Scientist: The target is the purine-binding chemotaxis protein CheW from a Clostridiaceae bacterium, and the design is a 67-residue minibinder.

Target: MSRYFKDDAGELAKKEEEIINTSYLLFTVSDKILALPIINVNVIIQRPELVTIPDMPPYISGLTNYLSRIYPVMDTRKRFNMSKVEYGERTPVILITSDENLNMGIIVDDIVDIKTVDDNKILDVPEEKTGFFNRFVKGFFHIENDNLAYIIDCDALFVTEKEYIMEINELEPESVNGGKSDVEEVKQ

Starting design: KKTIRLFPPPEEVLKLAEEKGKNMKVDEDDDGDNFLTPELDDDDDDDDDFLEFISLWIRAWRAERRQ

Predicted complex (target, then binder):
Amino acid sequence: MSRYFKDDAGELAKKEEEIINTSYLLFTVSDKILALPIINVNVIIQRPELVTIPDMPPYISGLTNYLSRIYPVMDTRKRFNMSKVEYGERTPVILITSDENLNMGIIVDDIVDIKTVDDNKILDVPEEKTGFFNRFVKGFFHIENDNLAYIIDCDALFVTEKEYIMEINELEPESVNGGKSDVEEVKQ
Amino acid sequence: KKTIRLFPPPEEVLKLAEEKGKNMKVDEDDDGDNFLTPELDDDDDDDDDFLEFISLWIRAWRAERRQ
């Protein structure tokens, strides 16, 4: 549990670490406001060019190259079994690294806010709450106007495709002398 | 050190960052694309600026989508 103050002299370095661990990027998918810890967020971009390959899982829209790494990009509405929409050129994509070090992009409807939230305000989803969406939620907190933000478990998003994602992430070549054949030019 | 890279860099966000006198970095990636890259660093007072830069970017982003 992170502390955000300050009654303790000499904890300024821990203050910065606590901000990282208690700040969340808020975004929307359909009618829900979702949250990711900023420690998992690496890049927010407009919809990148995607390359499709055979036999992708149905909720993976394609692959993108970003900074010499290959990211599978998930259609988050499809992952949650929600209604489909037409995405535009300004549709946001969030590139994330999960707690288990899987790299993926997610397509979301809109970016809403960034907030710091005290750990004692994060609520657990009740065990009796059912539904497919709740399988991806590790907690929630209150925001303005009686709305809730649902904290997404990145590893739950990826659990059925973990080995696929690992294989895709391994496609990015390292700059290594002996293994130069693994170096591929990867577009932004 | 935590960074979040924000693309594209809207002209309004660059102007607001200059007007506020904040440390808003514009980085180039290997392909020459410019990103806004606020950074949370243990060594200075800019941790409030990190979240503020991201918040400014989000507000500009949302304003453009509504127009």
């Amino acid at each position: 549990m992170s502390r955000y103050f300050k009654d303790d002299a000499g904890e300024l370095a821990k203050k910065e670490e606590e901000i990282i661990n208690t700040s969340y990027l808020l975004f929307t998918v359909s009618d829900k406001i979702l949250a990711l810890p900023i420690i998992n967020v690496n890049v927010i971009i407009q919809r990148p060019e995607l390359v499709t390959i055979p036999d992708m899982p149905p909720y993976i829209s394609g692959l993108t190259n970003y900074l010499s790494r290959i990211y599978p990009v998930m259609d988050t509405r499809k992952r949650f079994n929600m209604s489909k929409v037409e995405y535009g050129e300004r549709t946001p994509v969030i590139l994330i690294t999960s707690d288990e070090n899987l790299n993926m992009g997610i397509i979301v409807d809109d970016i809403v806010d960034i907030k710091t939230v005290d750990d004692n305000k994060i609520l657990d989803v009740p065990e009796e709450k059912t539904g497919f969406f709740n399988r991806f939620v590790k907690g929630f907190f209150h925001i303005e106007n009686d709305n809730l933000a649902y904290i997404i478990d990145c590893d739950a998003l990826f659990v059925t495709e973990k080995e696929y994602i690992m294989e895709i992430n391994e496609l990015e070549p390292e700059s290594v002398n002996g293994g130069k054949s693994d170096v591929e030019e990867v577009k932004q | 050190k935590k960074t979040i890279r924000l693309f594209p860099p809207p002209e309004e966000v660059l102007k607001l960052a200059e007007e506020k006198g904040k440390n808003m970095k514009v980085d180039e990636d290997d392909d020459g694309d410019n990103f806004l890259t606020p950074e949370l660093d243990d060594d200075d007072d800019d941790d409030d600026d990190f979240l503020e830069f991201i918040s400014l970017w989000i507000r500009a982003w949302r304003a453009e989508r509504r127009q």

How does it sit?

Colleague: Every structure and binding effect here is computed, not measured. The binder's first strand pairs with the target strand at N42 and I44. Its second helix lays L51, I54, I58 and R62 along target residues 111 to 114, while binder L40, D42 and D47 face the target helix bearing E16 and I19.

Scientist: Take the binder mutant F7N/I54V. F7 pairs with the backbone of target I44 and rests on I45, and I54 touches target I114.

Colleague: Predicted binding is greatly reduced, and the complex cannot be placed reliably. Both mutations remove hydrophobic bulk from the interface, so either could be responsible.

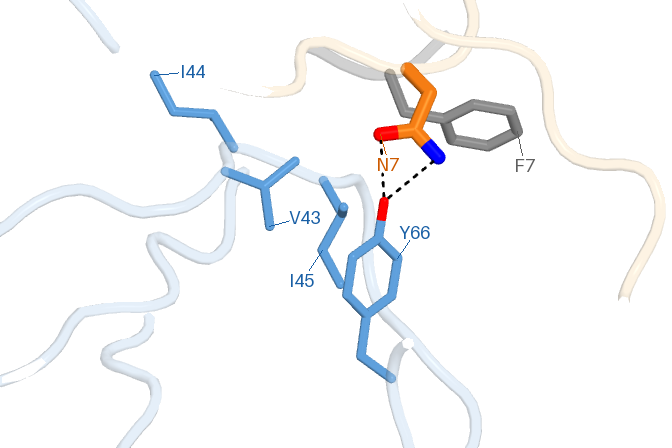
F7N beside target V43, I44, I45 and Y66, with the old side chain gray, the new one orange and the target blue. Here and below, any dashes link polar atoms that lie close in one sampled model; some don't hold up in repeat predictions, and the text doesn't count them.

Scientist: What about T3H, in the first strand? The threonine only grazes target V41 and N42.

Colleague: It is predicted to be harmful, with no dependable placement. Such faint contacts explain little, though threonine's liking for strands may matter.

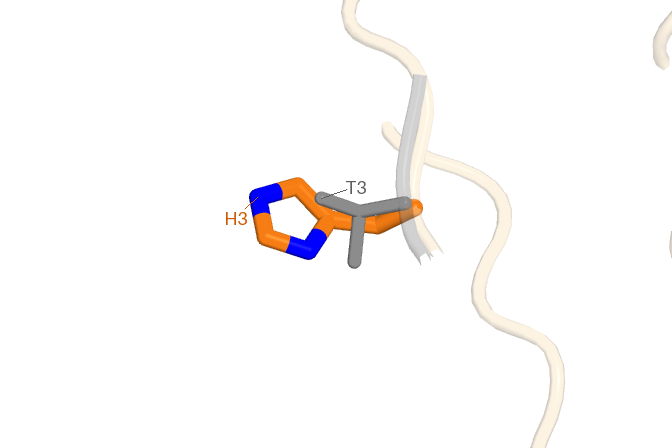
T3H, with no target residue near enough to draw.

Scientist: R5 pairs with the backbone of target N42 and I44, touches V43 and L67, and hydrogen-bonds to Y66. How does R5E fare?

Colleague: Predicted affinity is lower. The pairing and the Y66 bond survive, but the L67 contact goes, and binder F35 leaves Y66. Arginine's reach or charge probably suits this spot better.

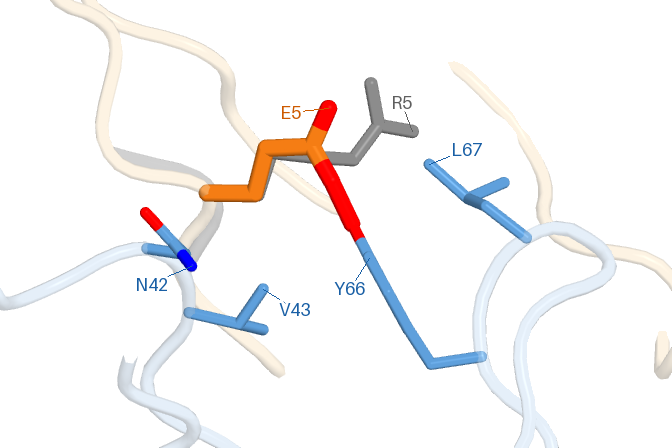
R5E with target N42, V43, Y66 and L67.

Scientist: And F35Y/D42P? F35 lies on target I45 and Y66, and D42, in a loop, is near target E16.

Colleague: Predicted binding is improved, making this the baseline. Y35 keeps the same partners, P42 settles against target A13 and E16, and binder K2 gains a hydrogen bond to target N42. Relief of repulsion between two acids is plausible, but neither mutation is tested alone.

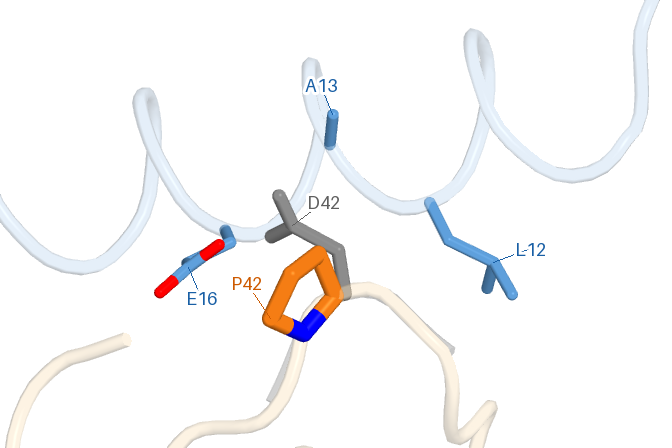
D42P with target L12, A13 and E16.

Scientist: P8 follows the first strand and rests on target Q46. What does P8N do?

Colleague: It is predicted to be helpful and joins the baseline. N8 has no lasting target contact, but binder F7 now reaches Q46. Perhaps a more flexible backbone lets the strand's end settle.

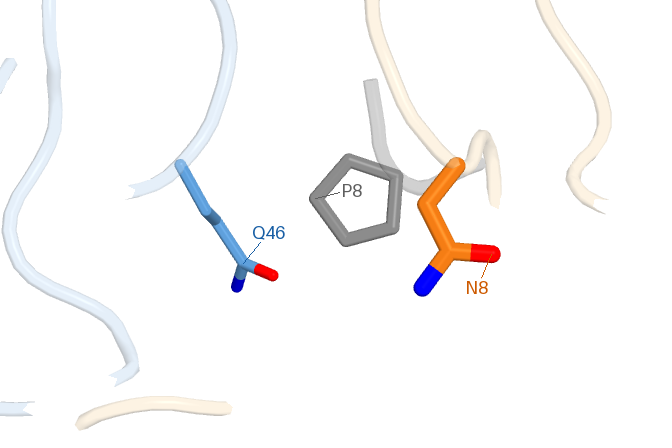
P8N beside target Q46.

Scientist: I58L alters a helix residue that sits against target I111, V112, D113 and I114.

Colleague: Predicted affinity is much lower, and no convincing complex emerges. Leucine is just as large but branches farther out, which suggests that this site reads shape closely.

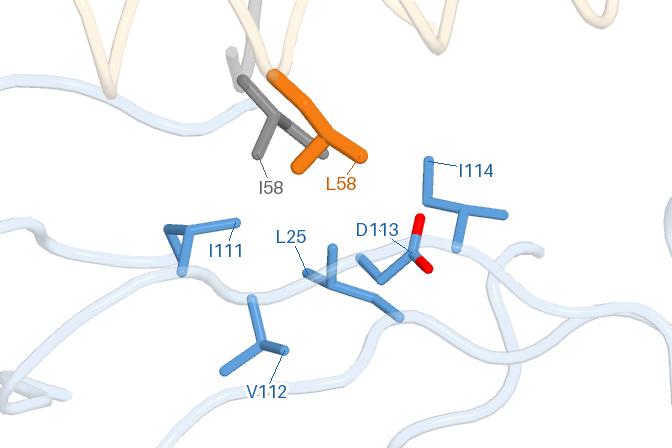
I58L with target L25 and I111 through I114.

Scientist: How about R5M/R62S? R5 holds its strand contacts, while R62 forms a salt bridge with target D110 and touches V112.

Colleague: The pair is predicted to be very harmful. M5 stays paired but loses the hydrogen bond to target Y66. S62 bonds to the backbone of target I111 in place of the arginine's contacts. Two polar interactions vanish together, so the blame cannot be divided.

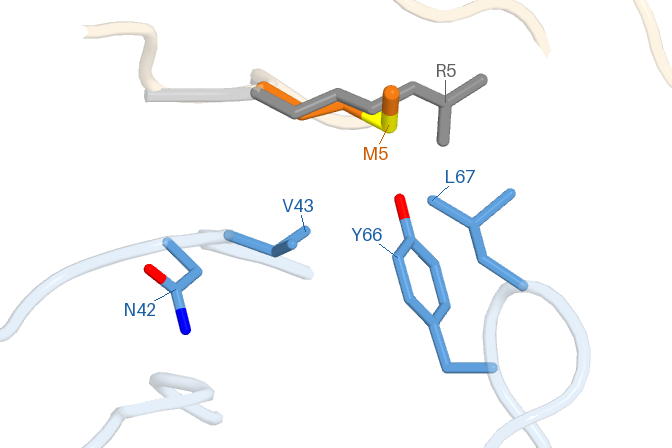
R5M with target N42, V43, Y66 and L67.

Scientist: D47L/S55K changes the second helix. D47 touches target I19, and S55 only brushes target D113 and I114.

Colleague: Predicted affinity is higher, and both mutations enter the baseline. L47 lies against target K15 and I19, and K55 against I114. Leucine and the lysine's carbon chain probably cover these surfaces better than short polar groups, though their shares are unknown.

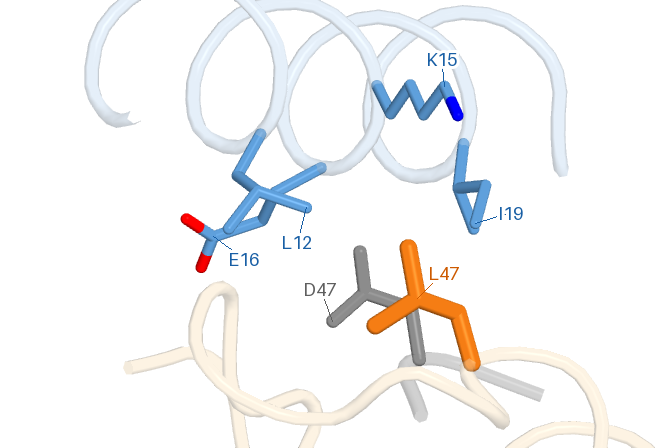
D47L with target L12, K15, E16 and I19.

Scientist: What of R5Y/P42E? R5 still bonds to target Y66, and P42 now rests on target L12 and E16.

Colleague: Predicted binding is sharply reduced. Y5 touches Y66 without the hydrogen bond, E42 hardly meets E16, and binder L40 slips off target E16 and I19. Returning an acid to the neighborhood of E16 may contribute, as may losing the arginine.

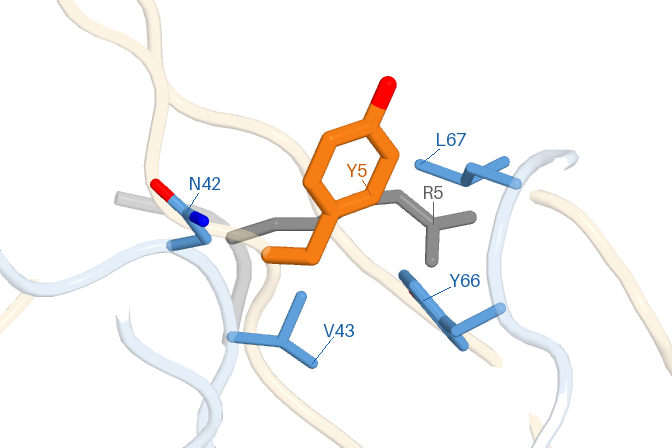
R5Y with target N42, V43, Y66 and L67.

Scientist: In F50N/E64R, both on the second helix, the phenylalanine skims target I38 and the glutamate forms a salt bridge with target R90.

Colleague: That combination is predicted to be harmful. N50 makes no stable contact, R64 has a backbone hydrogen bond to R90 but no salt bridge, and binder L40 loses its hold on the target helix. Facing arginines might repel, or F50 might support the binder's fold.

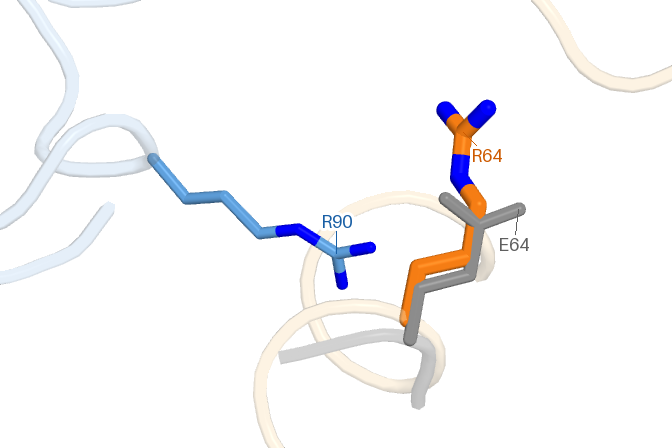
E64R beside target R90.

Scientist: Consider F7A/A60V. F7 covers target I45 and Q46, whereas A60, in the helix, has no regular partner on the target.

Colleague: Predicted affinity is far lower. A7 keeps its backbone pairing and touches I45 but misses Q46, and V60 gains nothing. Losing the ring is a likely cost, though valine could also unsettle the helix.

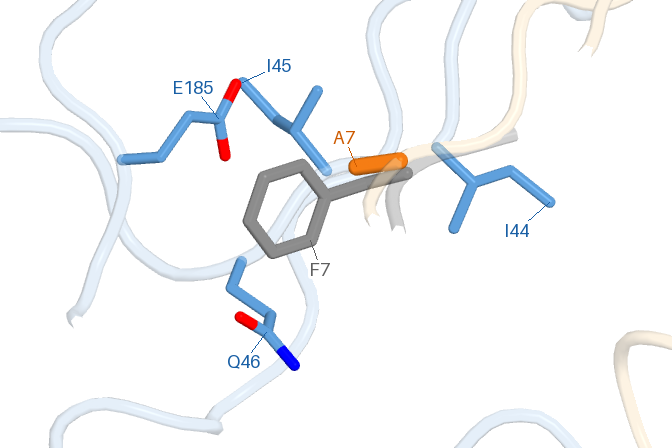
F7A with target I44, I45, Q46 and E185.

Scientist: And K1Y/R62P? The terminal K1 scarcely reaches target E16, and R62 engages target D110 and V112.

Colleague: Predicted binding is heavily reduced, leaving the arrangement uncertain. Proline inside a helix breaks backbone hydrogen bonding, so it is the stronger suspect, although K1Y is not tested separately.

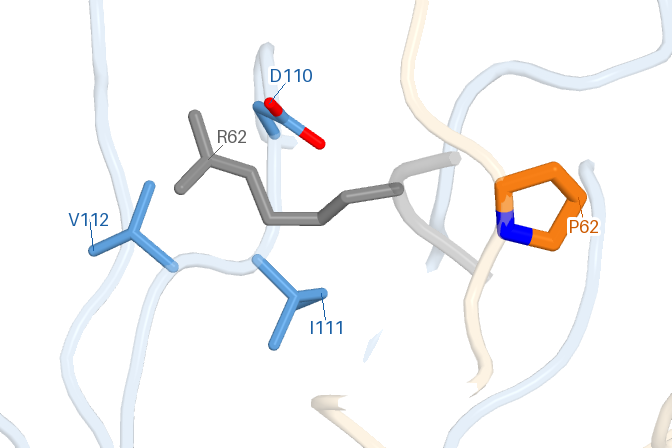
R62P laid onto the earlier design's pose, with target D110, I111 and V112.

Scientist: K2 lies on target I20 and I39 and hydrogen-bonds to the backbone of I38, I39 and V41. What happens with K2H?

Colleague: Predicted affinity is lower. Histidine keeps two of those bonds but loses the one to I39, along with the I20 contact. Lysine's flexible chain and terminal amine seem better able to reach all three backbone groups.

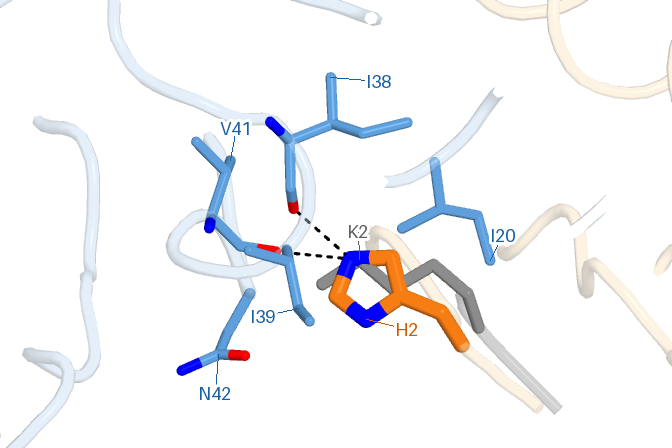
K2H with target I20, I38, I39, V41 and N42.

Scientist: D48E lengthens a helix residue that has no steady contact with the target.

Colleague: It is predicted to be strongly harmful. E48 makes no steady contact either, while binder L40 loses target I19 and binder L47 loses target K15. The effect may be indirect, and the contacts do not explain its size.

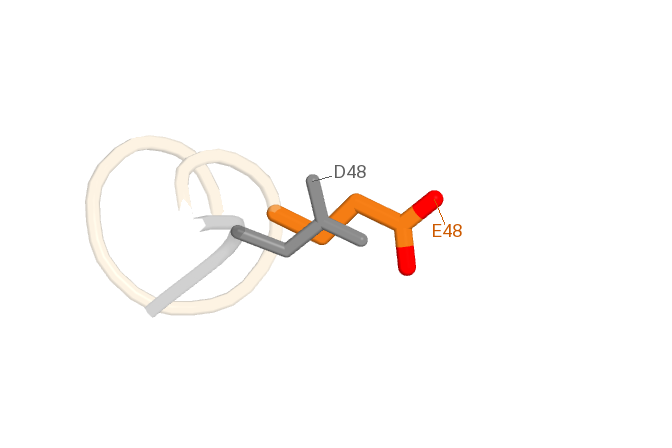
D48E, with no target residue close enough to show.

Scientist: What about K1F/R5F? K1 is marginally in touch with target E16, and R5 sits on target V43 and bonds to Y66.

Colleague: Predicted binding is much reduced, with no trustworthy placement. Phenylalanine cannot supply the side-chain hydrogen bond at position 5, but either mutation could contribute.

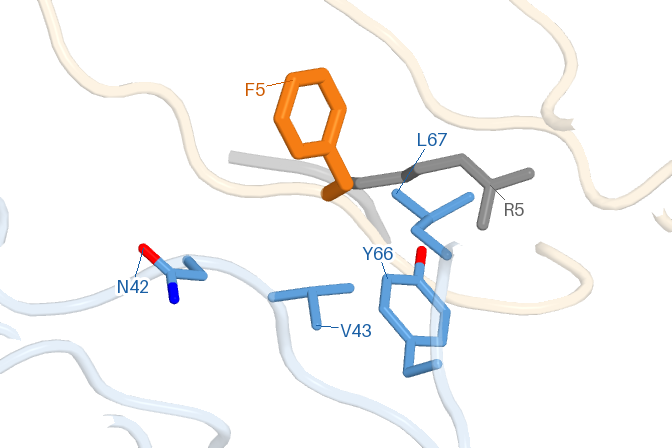
R5F with target N42, V43, Y66 and L67.

Scientist: K2S/F7W alters both ends of the first strand, where K2 bonds to the target backbone and F7 meets target I45 and Q46.

Colleague: Predicted affinity is much lower, and the binder's position is unresolved. Serine is probably too short to replace lysine, and tryptophan may be too bulky, but the effects are entangled.

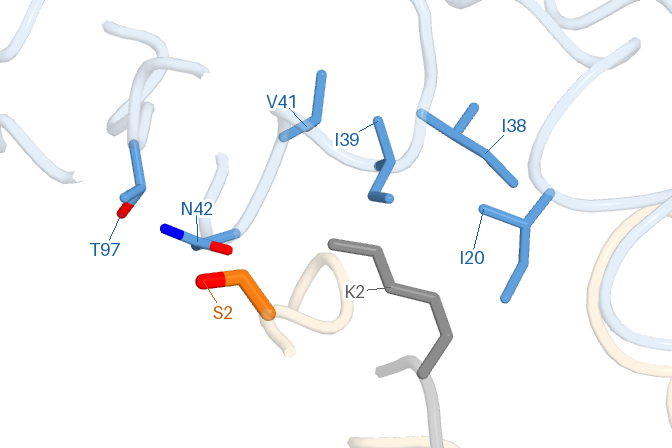
K2S laid onto the earlier design's pose, with target I20, I38, I39, V41, N42 and T97.

Scientist: And R5F/F7G, changing the residues that pair with target N42 and I44?

Colleague: The mutant is predicted to be severely harmful and has no reliable pose. It removes the arginine and the ring at position 7 together, and glycine may also loosen the strand.

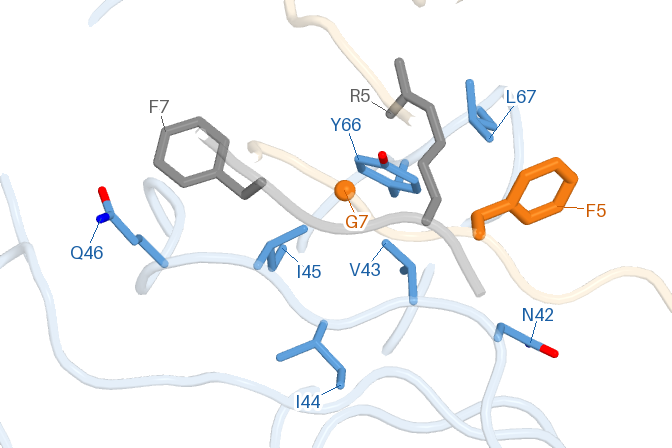
R5F/F7G with target N42 through Q46, Y66 and L67.

Scientist: R62N/E64T replaces the binder's salt-bridge partners for target D110 and R90. How does it do?

Colleague: Predicted binding is essentially unchanged, and the baseline stays. N62 hydrogen-bonds to the backbone of target I111, and T64 to R90. These bridges therefore look replaceable, at least together, which hints that R5M drives the loss in R5M/R62S.

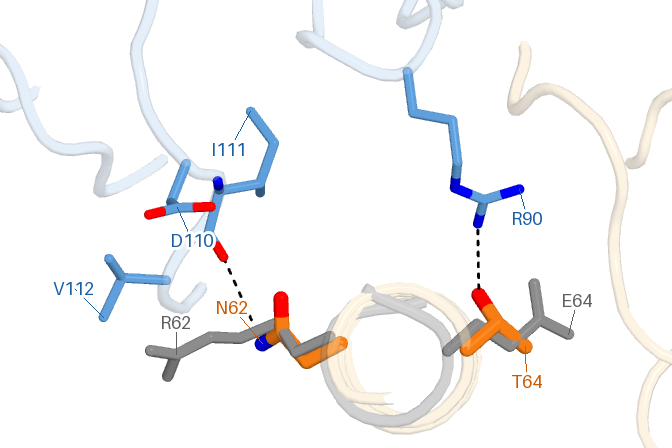
R62N/E64T with target R90, D110, I111 and V112.

Scientist: Which design comes out best overall?

Colleague: The one carrying P8N/F35Y/D42P/D47L/S55K. Its predicted binding is greatly improved over the start, and its interface is modelled with confidence.

Final design: KKTIRLFNPPEEVLKLAEEKGKNMKVDEDDDGDNYLTPELDPDDDDLDDFLEFIKLWIRAWRAERRQ

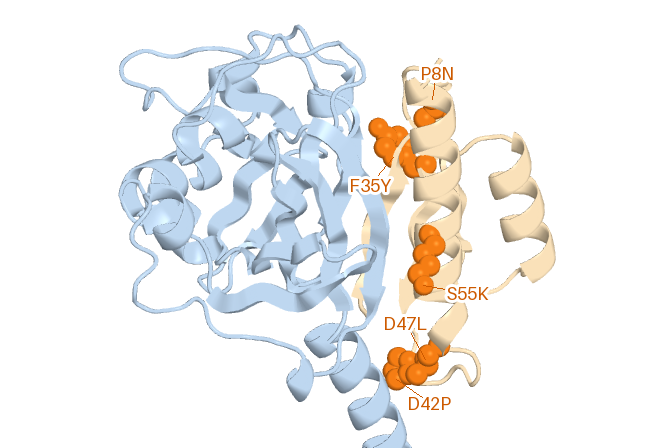
The final complex, with the target pale blue, the binder pale orange and the side chains that differ from the start as orange spheres.

Scientist: So what does this target want from a binder?

Colleague: The predictions favor a strand paired with target N42 and I44, carrying lysine at binder position 2 to reach the target backbone, threonine at 3 and arginine at 5 beside target Y66. They also favor phenylalanine at 7, though it is only ever changed alongside another residue, and asparagine over proline at 8.

Along target I111 to I114, they favor a hydrophobic helix face with isoleucine at binder 58. Against the target helix from L12 to I20, nonpolar binder residues such as L40, P42 and L47 appear preferable to acids. Near target D110 and R90, neutral hydrogen-bonding side chains can serve about as well as salt bridges.

They argue against proline within the binding helix, stripping large side chains from the paired strand, and assuming that conservative swaps are safe, since I58L and D48E both carry large predicted costs.